Minibinder mutations at the RidA interface

The target is the bacterial enamine deaminase RidA.

Target sequence: MKKRHSIYVDGASHRAPIPAACRIGSLLVTGVINGNDPATGEFPDSLDEQCRLLFAQVRAIVEAAGGATADIIKMTVWLKDRNDKTALNREWLAMFPDPEDRPARHTPPGADLEGPRLIQADFMAVLGDGAQT

Starting binder sequence: NELIDRQIEELKAIREKLFEEQRPVVAVAVVLDAKVDDAQEAGKNSANAPEAKKIIAATYKELEPPFDQIAGYSAMIEGVNKKIAALRALQ

The two are predicted to dock like this:
Amino acid sequence: MKKRHSIYVDGASHRAPIPAACRIGSLLVTGVINGNDPATGEFPDSLDEQCRLLFAQVRAIVEAAGGATADIIKMTVWLKDRNDKTALNREWLAMFPDPEDRPARHTPPGADLEGPRLIQADFMAVLGDGAQT
Amino acid sequence: NELIDRQIEELKAIREKLFEEQRPVVAVAVVLDAKVDDAQEAGKNSANAPEAKKIIAATYKELEPPFDQIAGYSAMIEGVNKKIAALRALQ
């Protein structure tokens, strides 16, 4: 059996030849995830909508890999304006409502986001053996 | 179609208002969530663990109304997004 499983998701920020994520065994690692509309490729003007779309892509990627959002162990989130975290925290609390059962989160300073991007992220997940199917 | 475009813009305005109404509820949830974090840290000391456990349980109960409100707004926003998608499909 091959070790690497490349994950491609329709409307993801990267397309072929760049997979949205890659899995080896239980470890899943993603590329860059943007807040674009998967149907149109366009970026909404508001951070509220970009956060909603970004978190929808997070769910879509982990599920395409055979996992669930409960398998996510760490998210890195880049914000154009780190002083405005309300939309991020809205989606974060909705996806991870139990403070004792959340991934690690890091929001690095100095993000240089291109064009209309207000938010970007990536994540890592640890998937169970059944998620490989 | 100019009528469909106007309908989409009206739905976007409704969605924006729903997000704005949701924001103060998210702020309340963030404050309550920080209380849980503080209690968890305090409870690492075994002398504090029984009281920390009580604070955590009580604060989880306080989180239920704001979480319900956030979910309610998010469900309405999802409904608006489905209507926008349906209108775009007519173009």

All structures here are computed models, so every effect on binding is a prediction, not a measurement.

1. Problem: Binder Arg23, in helix 1, forms salt bridges with target Asp48 and Asp84 and rests against Thr86. What does Arg23 to Lys do? Solution: Predicted binding is reduced relative to the start, and the candidate has no reliable bound position. Lysine keeps the charge, so arginine's longer reach and broader hydrogen-bonding group probably matter.

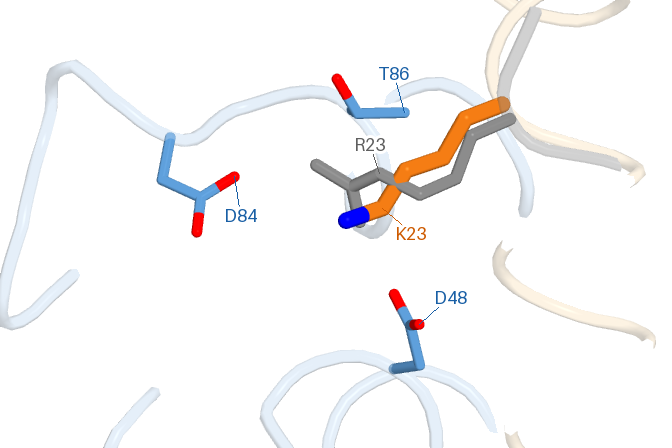
Arg23 to Lys beside target Asp48, Asp84 and Thr86, with the old side chain gray, the new one orange and target residues blue. In every panel, a dashed line is a polar contact in that particular model; some don't hold up in repeat predictions, and the text doesn't count them.

2. Problem: Binder Glu78, in helix 2, only grazes target Arg52. How does Glu78 to Tyr fare? Solution: It is expected to reduce affinity. The modelled complex is uncertain, but a bulky neutral ring may suit the positive arginine less well than an acid does.

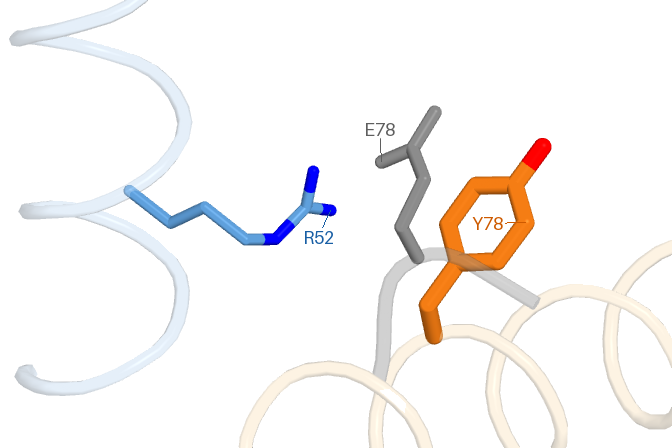
Glu78 to Tyr near target Arg52.

3. Problem: Binder Phe67, in helix 2, lies against target Pro97. What follows from Phe67 to Val? Solution: The candidate is inferior by the score and cannot be placed dependably. Aromatic rings stack well on proline, and valine is probably too short to replace that contact.

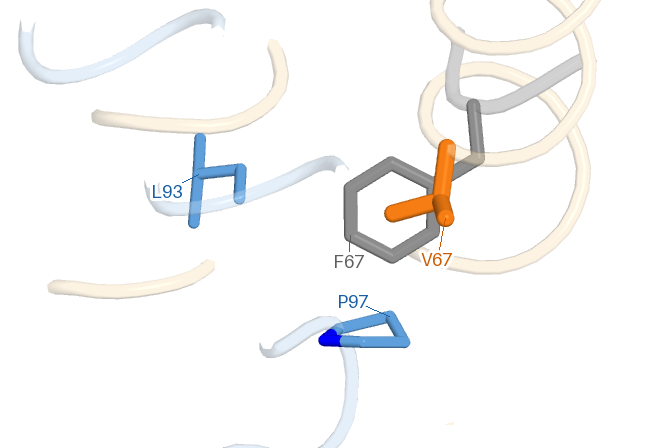
Phe67 to Val with target Leu93 and Pro97.

4. Problem: Binder Ile56, in helix 2, has no consistent contact with the target. Does Ile56 to Val matter? Solution: Predicted binding is essentially unchanged, and the start remains the best design so far. Valine also makes no lasting contact, which may explain the tolerance. Binder Arg15 no longer sits near the like charge of target Arg52, with no evident benefit.

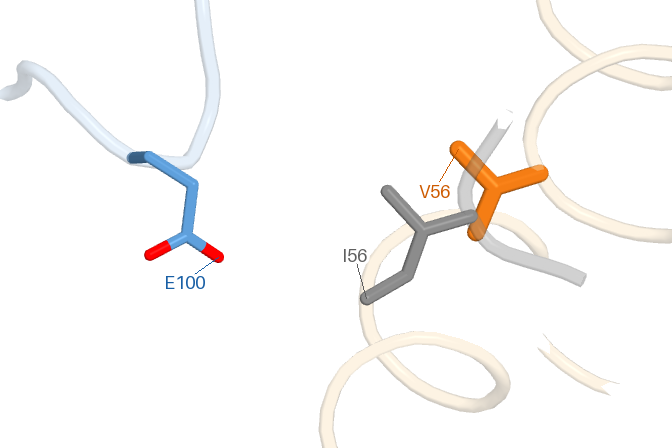
Ile56 to Val with target Glu100.

5. Problem: Binder Asp33, in helix 1, makes a salt bridge with target Arg102. What is the effect of Asp33 to Met? Solution: The mutation is predicted to diminish binding. No trustworthy arrangement emerges, plausibly because neutral methionine cannot maintain the charge pair.

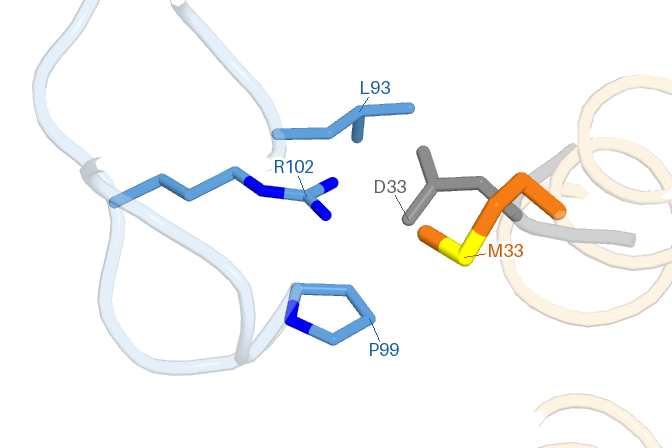
Asp33 to Met, overlaid on the earlier design's pose, with target Leu93, Pro99 and Arg102.

6. Problem: Binder Ala29, in helix 1, brushes target Leu93. What happens with Ala29 to Lys? Solution: Affinity is expected to be reduced. The new contacts are uncertain, though a long charged side chain may fit poorly beside the nonpolar leucine.

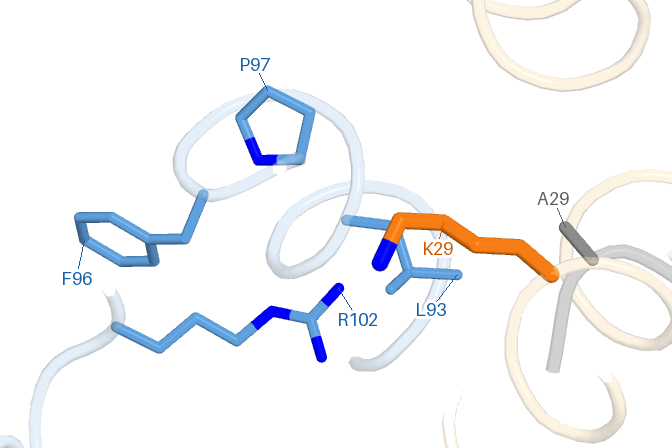
Ala29 to Lys, overlaid on the earlier design's pose, with target Leu93, Phe96, Pro97 and Arg102.

7. Problem: Binder Arg23 reaches target Asp48, Asp84 and Thr86. How does Arg23 to Pro compare? Solution: It is inferior by the score, and its placement is unresolved. Proline cannot form the salt bridges and lacks the backbone hydrogen that helices rely on, so it may also distort helix 1.

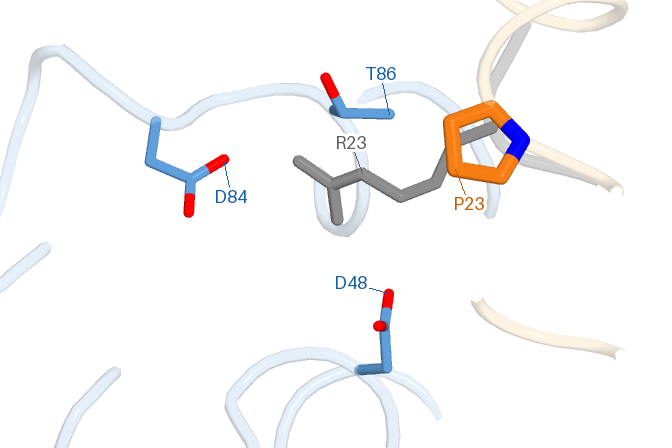
Arg23 to Pro, overlaid on the earlier design's pose, with target Asp48, Asp84 and Thr86.

8. Problem: Binder Gln40, in helix 1, hydrogen-bonds to target Glu100. What does Gln40 to Ile bring? Solution: Predicted binding is improved, and this becomes the best design so far. Ile40 packs against Glu100, while binder Arg88 loses its salt bridge to target Asp37. Covering the glutamate's carbon atoms may be worth more than a hydrogen bond for which water competes.

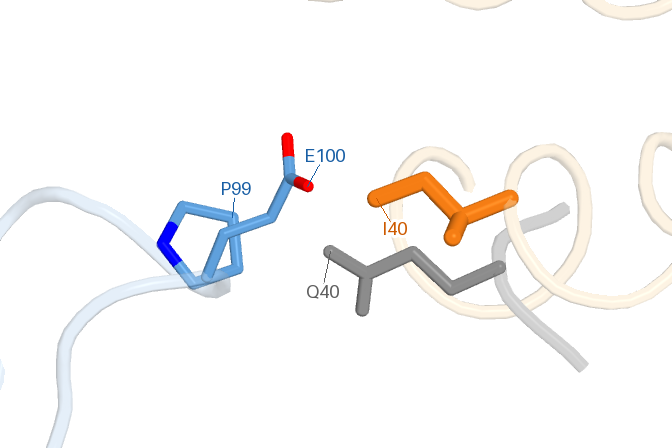
Gln40 to Ile beside target Pro99 and Glu100.

9. Problem: In the design carrying Ile40, binder Glu78 makes marginal contact with target Arg52. What comes of Glu78 to Asp? Solution: It is expected to enhance affinity, and Asp78 is carried forward with Ile40. Aspartate also only skims Arg52, so the contacts do not explain the gain. A shorter acid might hold its charge nearby with less flexibility.

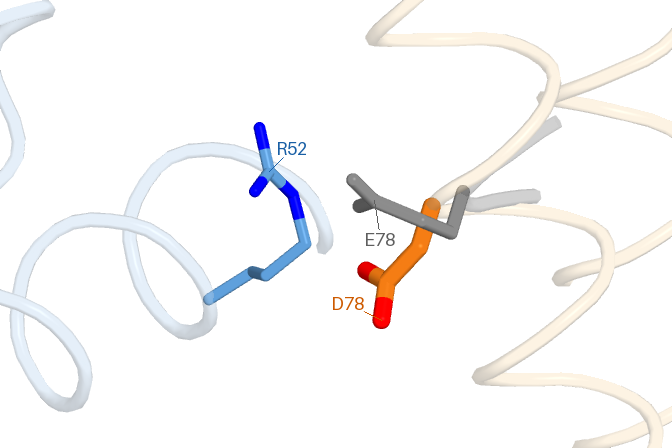
Glu78 to Asp near target Arg52.

10. Problem: Binder Phe19, in helix 1, nestles against target Asp48, Glu49 and Arg90. How does Phe19 to Lys perform? Solution: Predicted binding is greatly reduced, with no convincing docked structure. Although lysine could complement the acids, this patch seems to need a broad ring across its side chains, and Arg90 may repel the added charge.

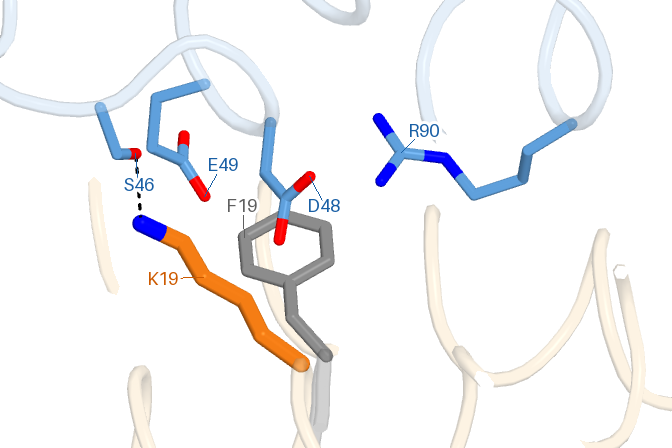
Phe19 to Lys among target Ser46, Asp48, Glu49 and Arg90.

11. Problem: In the best design so far, binder Asp33 contacts target Leu93 as well as pairing with Arg102. What does Asp33 to Met do in this setting? Solution: The candidate is far inferior by the score, and its binding mode is again uncertain. Methionine could in principle pack with leucine, but that apparently cannot make up for the salt bridge.

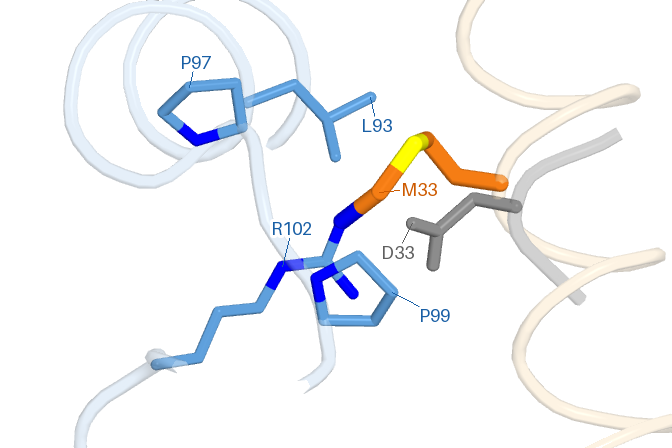
Asp33 to Met with target Leu93, Pro97, Pro99 and Arg102.

12. Problem: Binder Val26, in helix 1, sits against target Thr86 and Arg90. What is the result of Val26 to Trp? Solution: It is predicted to diminish binding sharply. The complex cannot be modelled reliably, probably because the large indole ring does not fit where the binder and target helices meet.

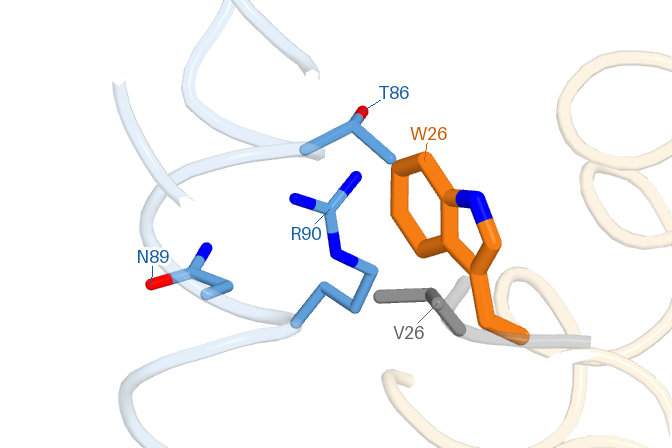
Val26 to Trp, overlaid on the earlier design's pose, with target Thr86, Asn89 and Arg90.

13. Problem: Binder Asn81, in helix 2, hydrogen-bonds to target Glu49. How does Asn81 to Glu turn out? Solution: This mutation is expected to reduce affinity. Glu81 packs against target Arg52 and forms a salt bridge with it, but also brings a negative charge close to Glu49. That repulsion and the lost hydrogen bond likely outweigh the new pairing.

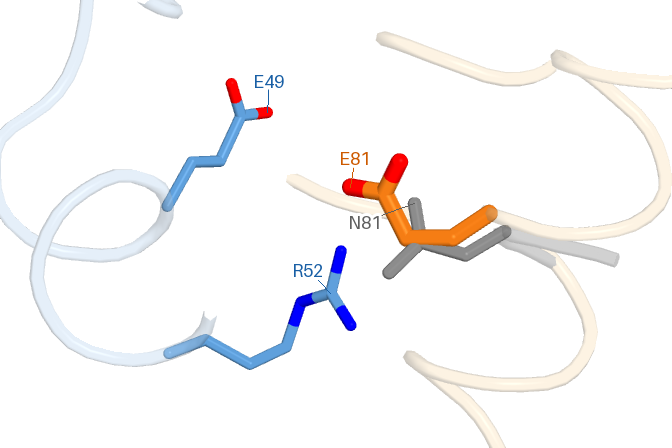
Asn81 to Glu beside target Glu49 and Arg52.

14. Problem: Binder Ile77, in helix 2, lightly contacts target Glu49 and Arg52. What does Ile77 to Val change? Solution: The candidate is superior by the score, so Val77 joins Ile40 and Asp78 in the best design so far. Val77 packs against Arg52, and binder Ser74 gains a backbone hydrogen bond with that arginine. Binder Glu16 gains a hydrogen bond to target Ser46 and binder Val26 meets target Asn89, while binder Arg23 loses its salt bridge to target Asp48. The smaller side chain may let the surfaces settle together more comfortably.

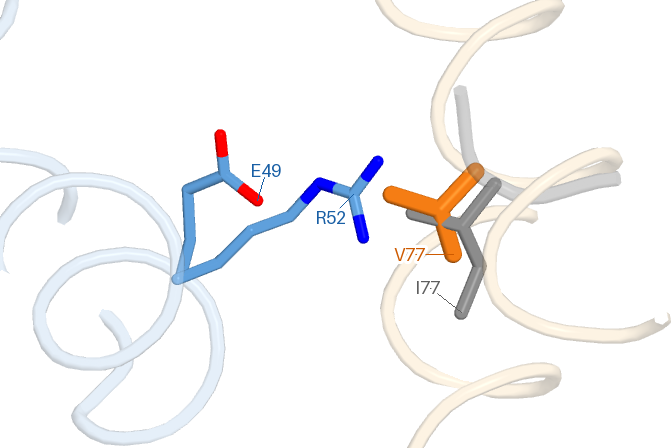
Ile77 to Val beside target Glu49 and Arg52.

15. Problem: Binder Glu16, in helix 1, hydrogen-bonds to target Ser46 and lies near the like charge of target Asp48. What about Glu16 to Asn? Solution: Predicted binding is about the same, and Glu16 stays. Asn16 scarcely reaches Ser46, so losing the hydrogen bond may offset relief of the repulsion.

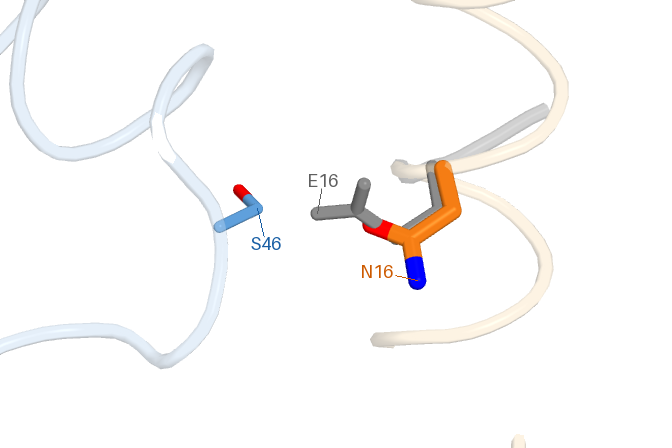
Glu16 to Asn near target Ser46.

16. Problem: Binder Arg23 now forms a salt bridge with target Asp84, and both packs against and hydrogen-bonds to target Thr86. Where does Arg23 to Val lead? Solution: It is expected to reduce affinity substantially. Val23 hardly contacts Thr86, and binder Val30 loses its packing with target Asn89, although binder Tyr60 gains packing with target Asp98. Valine's lack of reach and charge is the likely cause.

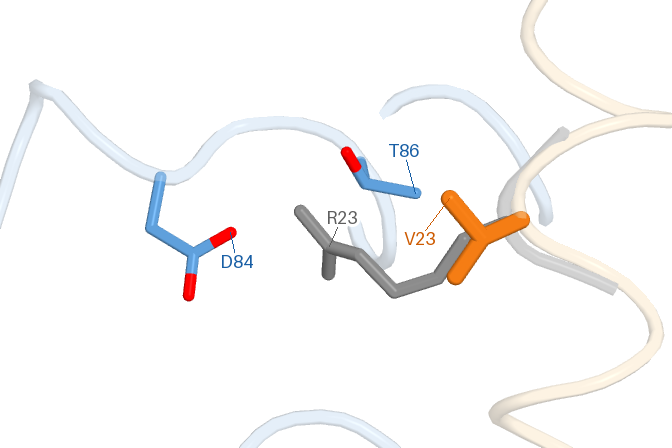
Arg23 to Val with target Asp84 and Thr86.

17. Problem: With binder Arg23 still engaging target Asp84 and Thr86, how does Arg23 to Tyr fare? Solution: Predicted binding is greatly reduced, so arginine stays. Tyr23 hydrogen-bonds to target Asp48 and packs against it and Thr86, and binder Phe19 gains contact with target Arg52. However, binder Val30 parts from target Asn89, and binder Tyr60 loses a hydrogen bond to target Glu100. The new contacts apparently cannot replace these and the Asp84 salt bridge.

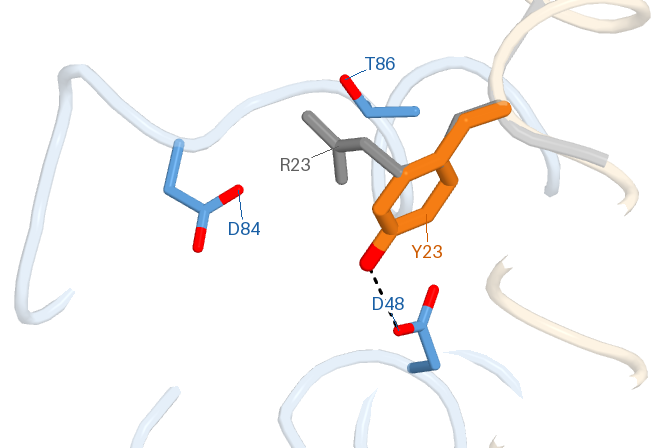
Arg23 to Tyr with target Asp48, Asp84 and Thr86.

The best design overall is candidate 14, which combines Gln40 to Ile, Glu78 to Asp and Ile77 to Val. Its predicted binding is greatly improved over the start, and its interface is modelled with confidence.

Final binder sequence: NELIDRQIEELKAIREKLFEEQRPVVAVAVVLDAKVDDAIEAGKNSANAPEAKKIIAATYKELEPPFDQIAGYSAMVDGVNKKIAALRALQ

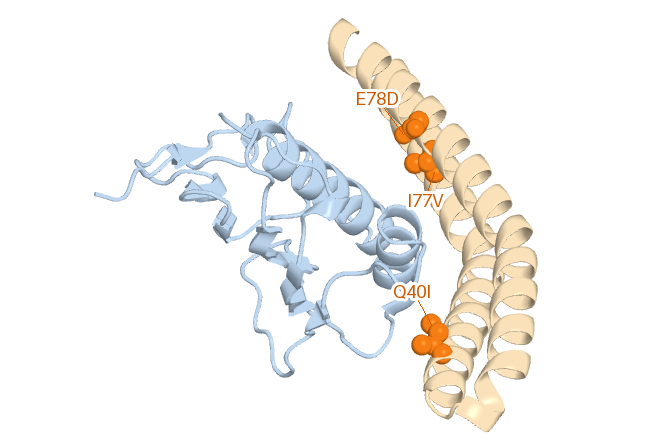
The whole final complex, with the target pale blue, the binder pale orange and side chains that differ from the start as orange spheres.

The predictions favor a binder that combines well-placed charges with closely fitting nonpolar groups. On helix 1, they favor an aromatic ring at position 19 against target Asp48, Glu49 and Arg90, and arginine at 23 for target Asp84 and Thr86. They also favor compact valine at 26, an acid at 33 for target Arg102, and isoleucine at 40 against target Glu100. Binder Arg15, Val30 and Val36 contact target Glu49, Asn89 and Pro99 respectively, though no candidate tests them.

On helix 2, the predictions favor phenylalanine at 67 against target Pro97 and neutral asparagine at 81 beside target Glu49. Short side chains suit target Arg52, which in the final model packs with binder Val77 and forms a salt bridge with binder Asp78. Binder Tyr60 and Ser74, also untested, add hydrogen bonds.

The changes to avoid, by these predictions, are replacing binder Arg23 even with lysine, removing the ring at 19 or 67 or the acid at 33, adding a bulky ring at 26 or 78, and placing lysine at 29 or an acid at 81.